# Designing a minibinder against an actinomycete acetyltransferase

The target is a predicted actinomycete acetyltransferase of the group associated with intracellular survival, possibly a single domain of it.

Target sequence: MTDLLAEYDAHLGSEPPTGVTLRRLTVPEEMRAALDVQDAVFGGTPRAQRMLREILTRQSNGENVELWAAETNGRIVSAGRIDPISGTPFAGIWGGATLPAYRGRGIYRALTAARVRSAMSHGARWIHSDSTEFSRPILERAGLMRITGTVPWTWQRPAR

Starting 64-residue binder: MSIKKRLHVEVTVEGNNVTVSIKGSDIWVVGKLSEEDKKILKKDLKRLEEVVTEEFLKAVRENL

Folding the sequences together gives this model.
């Protein structure tokens, strides 16, 4: 496992941009602050408290769900989640958000690489993400290669 | 409106309207995909399908 991580570093680019610190958040107050950044970027009905409870509950049940943040000058400016799929070697990247003033500096790419490396250290071999034209270039620049896609599936409860 | 996410299965509830869905996803590898990795990927994708399908059907049953 450790040797595999060293091999992956050549592809992932392990160094953050100058002046940026990447951290896995474990303190609920810090996690809440990161989720607030997501709310600020995505807008709409605030979701930070519900998401915090969900992440903490999943962690208490033994899932390796992780929330990561990028910080500069003592401020969280980017956040994202990595979400293992129990019983498989897959992990999902979710909720990536960077404050507008901090985009275009390689921060989100570095945060993506950090999340992927953490998942690999816990046994993941494959990463999945939502399919969008915007997210694909970011993952490619972070050192990932797209290998396939999955088909969506939907069920609606019949009317009564 | 209420949205619940469990693994990769989403349950969306609006009044009496209930939808259970699995989104399409991109699948990625770090670096390159070797010939040996292709065999491993095939098995792992089959396992992923099993796990996600089970969660999907569980969500459907819970909302019948």
């Amino acid at each position: 496992m450790t040797d595999l991580l060293a091999e992956y570093d050549a592809h992932l680019g392990s160094e953050p941009p100058t002046g940026v610190t990447l951290r896995r958040l474990t303190v609920p107050e810090e996690m809440r602050a990161a989720l607030d950044v997501q709310d600020a970027v995505f807008g709409g009905t605030p979701r930070a408290q519900r998401m915090l409870r969900e992440i903490l509950t999943r962690q208490s049940n033994g899932e390796n769900v992780e929330l990561w943040a990028a910080e500069t000058n003592g401020r969280i400016v980017s956040a994202g989640r990595i979400d293992p799929i129990s019983g498989t070697p897959f992990a999902g990247i979710w909720g990536g958000a960077t404050l507008p003033a901090y985009r275009g500096r390689g921060i989100y790419r570095a945060l993506t690489a950090a999340r992927v490396r953490s998942a690999m250290s816990h046994g993941a071999r494959w990463i999945h993400s939502d399919s969008t034209e915007f997210s694909r270039p970011i993952l490619e620049r972070a050192g990932l290669m797209r290998i396939t896609g999955t088909v969506p599936w939907t069920w609606q409860r019949p009317a009564r | 409106m209420s949205i619940k996410k469990r693994l990769h299965v989403e349950v969306t509830v609006e009044g009496n309207n209930v939808t259970v869905s699995i989104k399409g996803s991109d699948i990625w590898v770090v670096g390159k995909l070797s010939e040996e990795d292709k065999k491993i990927l095939k098995k792992d994708l089959k396992r992923l399908e099993e796990v996600v399908t089970e969660e999907f059907l569980k969500a459907v049953r819970e909302n019948l």

The site centers on the target's strands at Trp126–Asp130 and Met145–Thr150, where binder residues 25–29 make backbone hydrogen bonds. Binder residues 18–22 follow the target's Trp153–Arg157 stretch, and the binder's helix covers target Phe90 and Trp126.

All structures and binding effects here are model predictions, and experiments might show otherwise. Each variant is built on and compared with the template, the best design so far.

## 1. Asn16Tyr/Ser21Tyr/Leu48Asn

Asn16Tyr/Ser21Tyr/Leu48Asn gives a large predicted loss, and the complex cannot be modelled reliably. In the template, loop residue Asn16 makes a backbone hydrogen bond to target Arg157, strand residue Ser21 touches target Thr154, and helical Leu48 rests on target Ile85 and Phe90. Crowding by tyrosine or a polar amide on that hydrophobic patch could each be responsible.

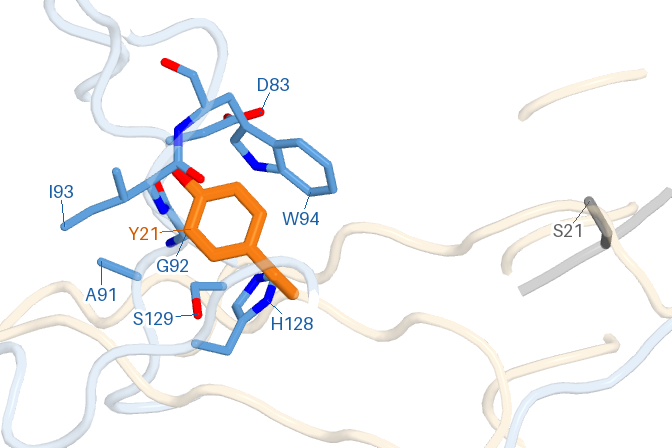
Ser21Tyr laid onto the template's pose near target Trp94, His128 and Ser129, with the old side chain gray, the new one orange and target residues blue. These views use one predicted model apiece and draw its polar contacts as dashes; the discussion ignores those that don't recur across predictions.

## 2. Leu7Gly/His8Leu/Ser21Thr

Leu7Gly/His8Leu/Ser21Thr is predicted to bind better and becomes the template. In the binder's loop, Leu8 keeps histidine's packing against target Ile85 and His128, while giving up the Trp94 contact and the hydrogen bond to His128. Position 7 only grazes the target before and after. Thr21 also makes little contact, but neighboring Ile22 now lies against target Trp153. Threonine's preference for strands may help, though no substitution can be credited alone.

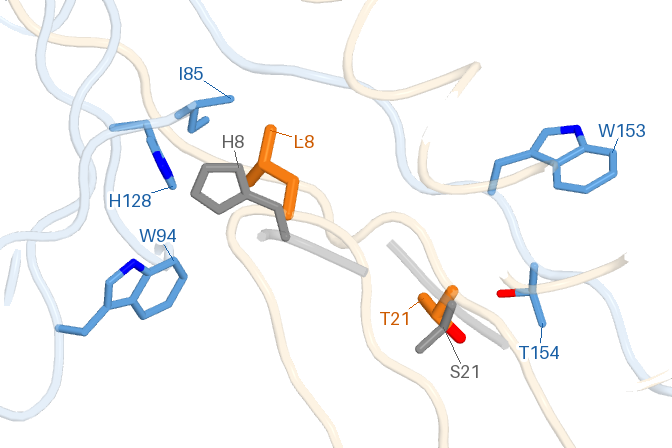
His8Leu and Ser21Thr with target Ile85, Trp94, His128, Trp153 and Thr154.

## 3. Asp26Arg/Ile27Leu

Asp26Arg/Ile27Leu, in the binder's central strand, is computed to be unfavorable. Asp26 forms a salt bridge with target Arg136, whereas Arg26 loses it and brings a positive charge close to target Arg146. Leu27 keeps the backbone pairing and contacts with target Phe90, Ile147 and Thr148, but no longer reaches His128 or Thr150. Repulsion and a looser fit are both plausible costs.

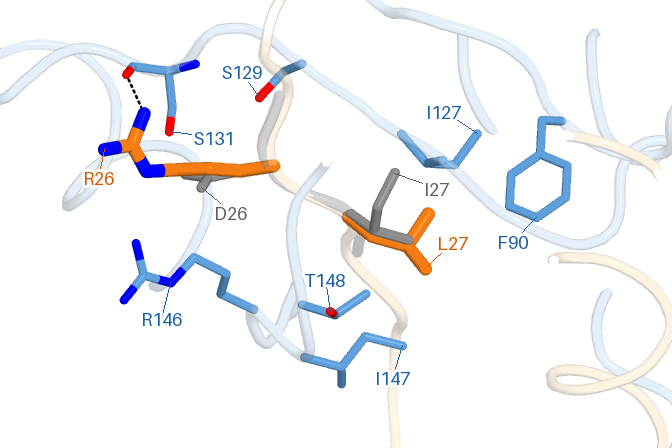
Asp26Arg and Ile27Leu with target Phe90, Ser131, Arg146 and Ile147.

## 4. Val20Ile/Thr21Lys/Leu45Phe

Val20Ile/Thr21Lys/Leu45Phe is predicted to bind much worse, with no dependable binding geometry. The template's Val20 pairs with and packs against target Trp155, Thr21 skims Trp153 and Thr154, and helical Leu45 meets target Phe90. All three replacements are larger, so crowding is possible, but the cause is unresolved.

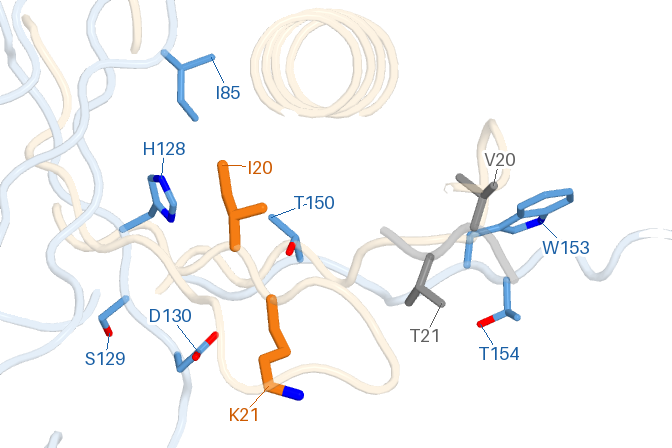
Val20Ile and Thr21Lys laid onto the template's pose near target His128, Asp130, Trp153 and Thr154.

## 5. Leu41Phe/Leu45Pro

With Leu41Phe/Leu45Pro the predicted loss is large, and the binder's placement becomes uncertain. These leucines sit a helical turn apart, Leu41 against target Trp126 and Ile147, and Leu45 against Phe90. Proline lacks the backbone NH that a helix needs and probably distorts this face. Phenylalanine may also be too bulky.

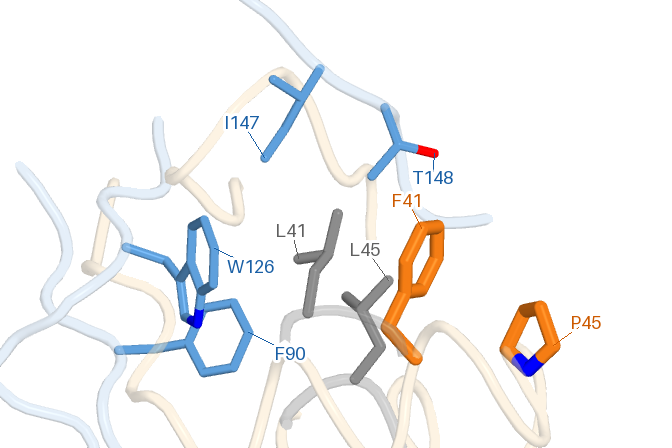
Leu41Phe and Leu45Pro laid onto the template's pose beside target Phe90, Trp126 and Ile147.

## 6. Lys5Asn/Leu41Val

Lys5Asn/Leu41Val leaves predicted binding about the same, so the template stays. In the binder's first strand, Asn5 drops lysine's contact with target Trp94. Val41 still touches target Trp126, but both it and binder Ile27 lose Ile147. A smaller hydrophobic residue appears to be tolerated at 41.

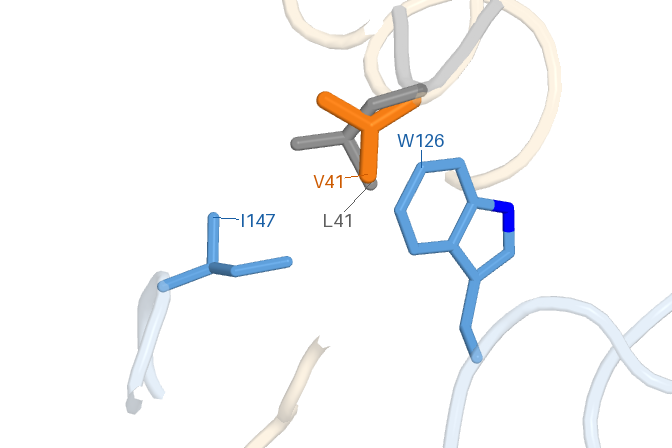
Leu41Val with target Trp126 and Ile147.

## 7. Val20Tyr/Gly24Ile

Val20Tyr/Gly24Ile is computed to be strongly unfavorable. Tyr20 keeps valine's contacts with target Trp155 and adds a hydrogen bond to Arg157, but binder Asn16 loses its bond to that arginine and Val18 its packing there. Ile24 makes a backbone hydrogen bond to target Thr150, which glycine only brushes. The new bonds evidently do not compensate, perhaps because tyrosine displaces the strand's end or the loop needs glycine's flexibility.

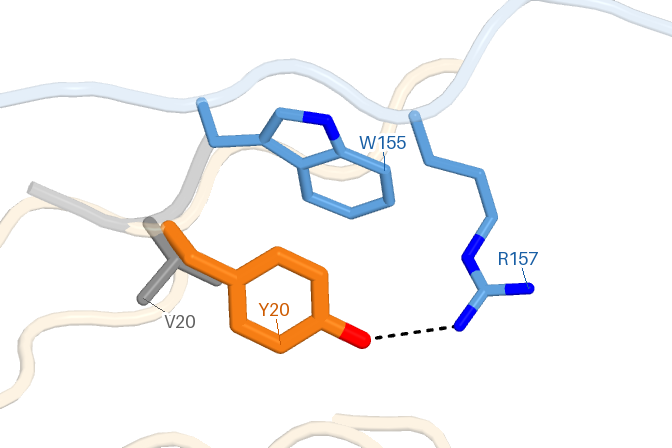
Val20Tyr with target Trp155 and Arg157.

## 8. Ile22Leu/Gly31Ala/Leu41Gln

Ile22Leu/Gly31Ala/Leu41Gln brings a large predicted loss and yields no trustworthy complex. In the template, Ile22 pairs with target Trp153, loop residue Gly31 bonds to the backbone of target Gly143, and Leu41 covers target Trp126 and Ile147. Glutamine's polarity probably suits that patch poorly, although alanine could also strain the loop.

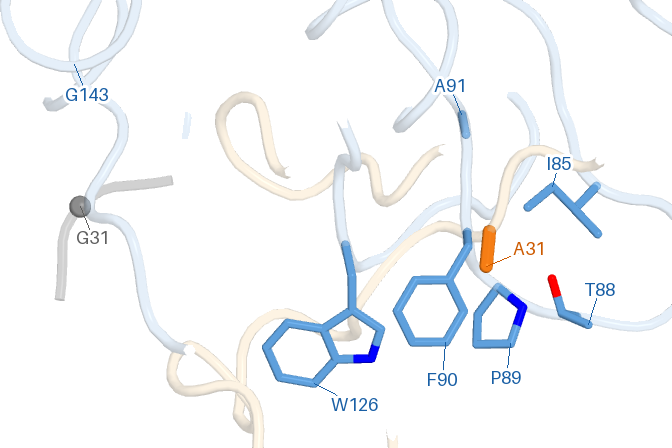
Gly31Ala laid onto the template's pose, with target residues including Phe90, Trp126 and Gly143.

## 9. Val18Ala/Val29Pro

The Val18Ala/Val29Pro variant is predicted to bind far worse. Ala18 loses valine's backbone pairing and packing with target Arg157. Pro29 still touches target Trp126 and Ile147 but, having no NH, loses the backbone bond to Met145. Binder Ser25 also releases target Thr150. Weaker pairing along both binder strands is a likely explanation.

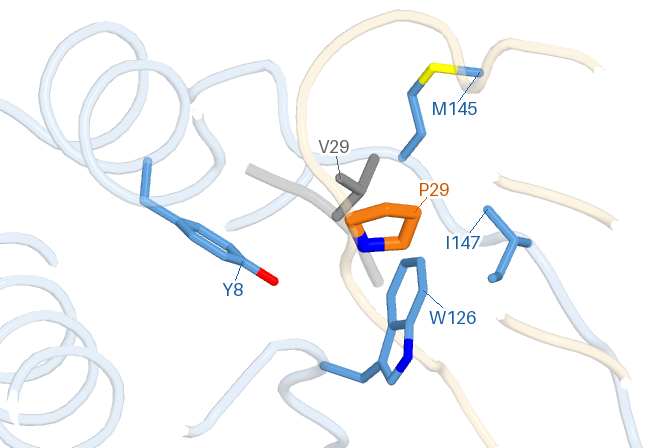
Val29Pro with target Tyr8, Trp126, Met145 and Ile147.

## 10. Ile27Met/Leu41Glu

For Ile27Met/Leu41Glu, the predicted loss is large. Met27 keeps most of isoleucine's contacts, trading target Thr150 for Trp126. Glu41 has no lasting target contact, and binder Leu33 also comes away from Trp126 and Ile147. The cost of burying a carboxylate probably loosens this hydrophobic cluster, though methionine may contribute.

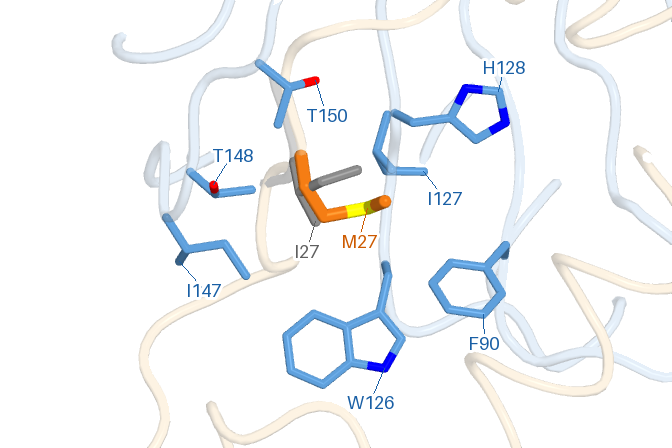
Ile27Met with target Phe90, Trp126, His128 and Ile147.

## 11. Lys5Gln/Phe56Leu

Lys5Gln/Phe56Leu is computed to be roughly neutral and is not kept. Gln5 only skims target Trp94, and helical position 56 shifts its contact from target Trp155 to Trp153. Together with variant 6, this suggests that Lys5 matters little. Position 56 appears not to require an aromatic ring.

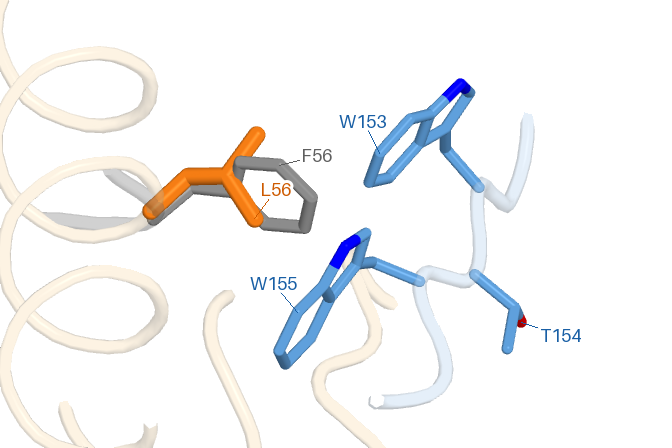
Phe56Leu with target Trp153, Thr154 and Trp155.

## 12. Asp26Asn/Leu48Asn

Asp26Asn/Leu48Asn is predicted to bind much worse, and no reliable arrangement emerges. Asn26 removes the charge that pairs with target Arg136, while Asn48 replaces the hydrophobic side chain covering target Ile85 and Phe90. Leu48Asn also occurs in variant 1, with the same result, which casts suspicion on it without isolating it.

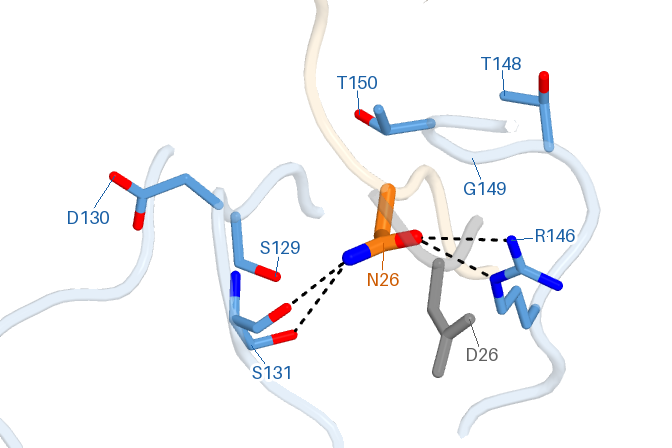
Asp26Asn laid onto the template's pose near target Ser129, Ser131 and Arg146.

## 13. Val30Pro/Val52Thr

Val30Pro/Val52Thr gives a predicted gain, and both substitutions enter the template. Val30, in the loop after the central strand, touches target Tyr8, His11, Leu12 and Met120, whereas Pro30 sits against Glu7 and Tyr8. Helical position 52 has no persistent target contact with either residue.

Elsewhere, binder Lys23 gains a salt bridge to target Asp130 and Leu8 reaches target Thr150, while Asp26 loses its hydrogen bonds to target Ser131. Proline may stiffen the loop in a useful shape, but an indirect effect of Thr52 cannot be excluded.

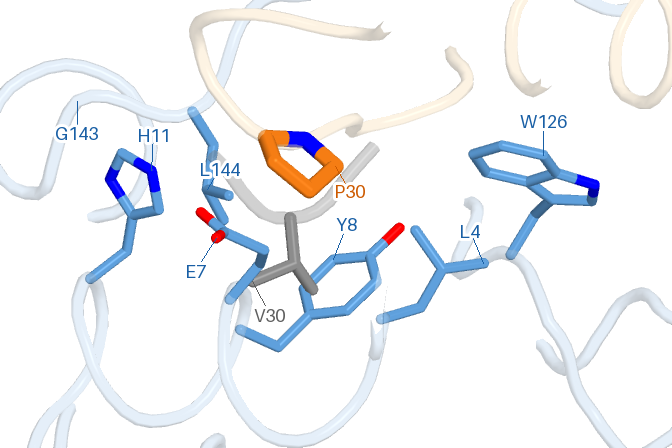
Val30Pro with target Leu4, Glu7, Tyr8 and His11.

## 14. Ser25Asp/Asp26Asn/Trp28Tyr

Ser25Asp/Asp26Asn/Trp28Tyr, all in the central strand, is computed to be unfavorable. Asp25 exchanges serine's hydrogen bonds to target Thr150 for one to His128. Asn26 makes only a hydrogen bond where the current template has a salt bridge to target Arg146. Tyr28 keeps target Leu139, Leu144 and Arg146, but loses tryptophan's packing with His128, Arg136, Glu140 and Met145 and its hydrogen bond to Ser129. Each change could contribute.

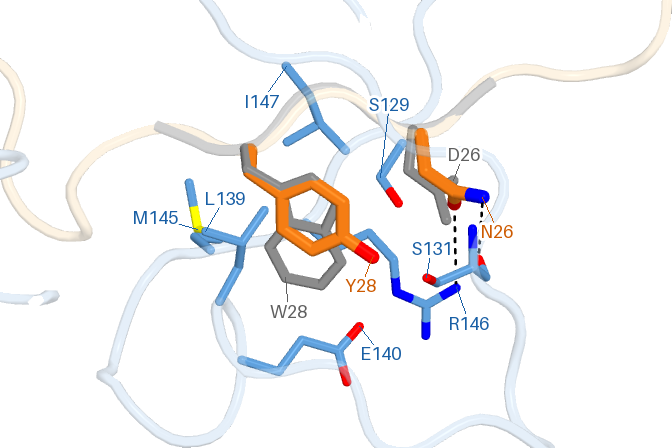
Trp28Tyr and Asp26Asn with target Ser129, Leu139, Glu140 and Arg146.

## 15. Ile40Leu/Leu41Glu/Asp44Glu

A large predicted loss follows Ile40Leu/Leu41Glu/Asp44Glu in the binder's helix. As in variant 10, Glu41 leaves target Trp126 and Ile147. Position 40 moves from target Met1 and Arg125 toward that patch. The longer Glu44 loses aspartate's salt bridge to target Arg125 and hydrogen bond to Trp126. The helix seems to shift, plausibly to keep Glu41 out of hydrophobic surroundings.

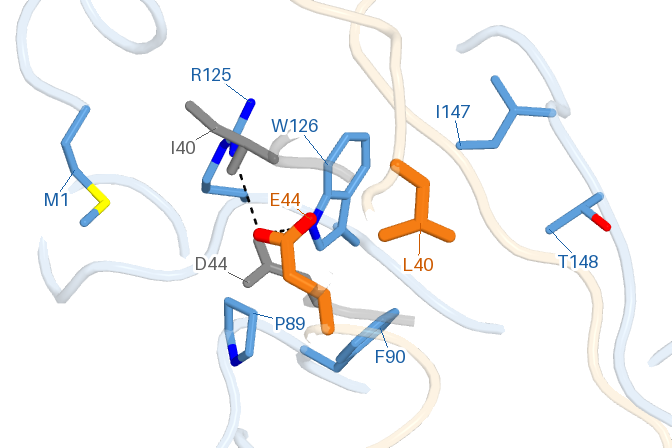
Asp44Glu and Ile40Leu with target Met1, Phe90, Arg125, Trp126 and Ile147.

## 16. Leu8His/Trp28Phe

Leu8His/Trp28Phe is predicted to bind worse. His8 touches the same target residues as leucine: Ile85, His128 and Thr150. Phe28 keeps the backbone bonds but loses packing with target His128, Glu140 and Met145, and cannot hydrogen-bond to Ser129. Binder Lys23 also loses its salt bridge to target Asp130. As in variant 14, a smaller ring probably fills the pocket less well, though His8 may share the cost.

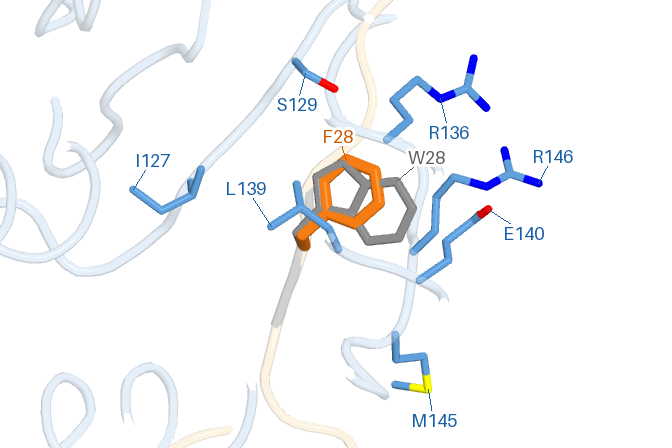
Trp28Phe with target Ser129, Arg136, Leu139, Glu140 and Met145.

## The final design and what the target wants

Variant 13 is the best overall, carrying Leu7Gly/His8Leu/Ser21Thr/Val30Pro/Val52Thr. It is predicted to bind far better than the starting design, with a confidently modelled interface.

Final sequence: MSIKKRGLVEVTVEGNNVTVTIKGSDIWVPGKLSEEDKKILKKDLKRLEEVTTEEFLKAVRENL

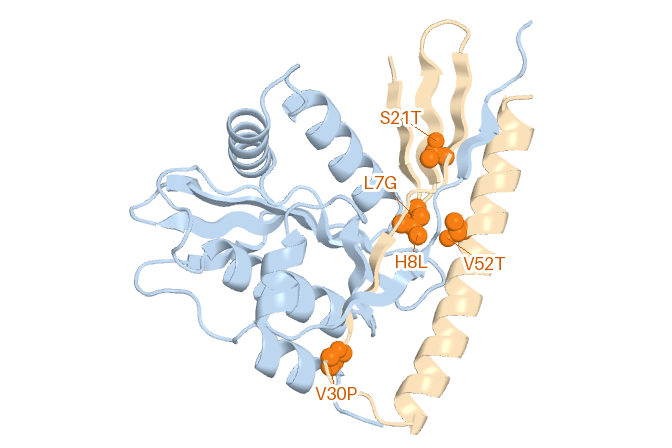
The final complex, with the target pale blue, the binder pale orange and side chains that differ from the start as orange spheres.

Most lessons here are inferred from combined substitutions. The predictions favor intact backbone pairing along binder residues 18–22 and 25–29, with compact, branched side chains at 18, 20, 22, 27 and 29. They also favor serine at 25 beside target Thr150, aspartate at 26 near the target's arginines, and tryptophan at 28 to span the pocket and bond to target Ser129.

On the binder's helix, the predictions favor aliphatic residues at 41, 45 and 48 over target Ile85, Phe90, Trp126 and Ile147, with Asp44 reaching target Arg125 and Trp126. Binder Leu8, Thr21 and Pro30 accompany the predicted gains, while positions 5 and 56 appear more tolerant.

Changes to avoid, by these predictions, are polar residues at binder positions 41 and 48, a positive charge at 26, smaller rings at 28, and added bulk at 20, 21 or the glycines at 24 and 31. Proline appears to suit the loop at 30, but not the paired strand at 29 or the helix at 45.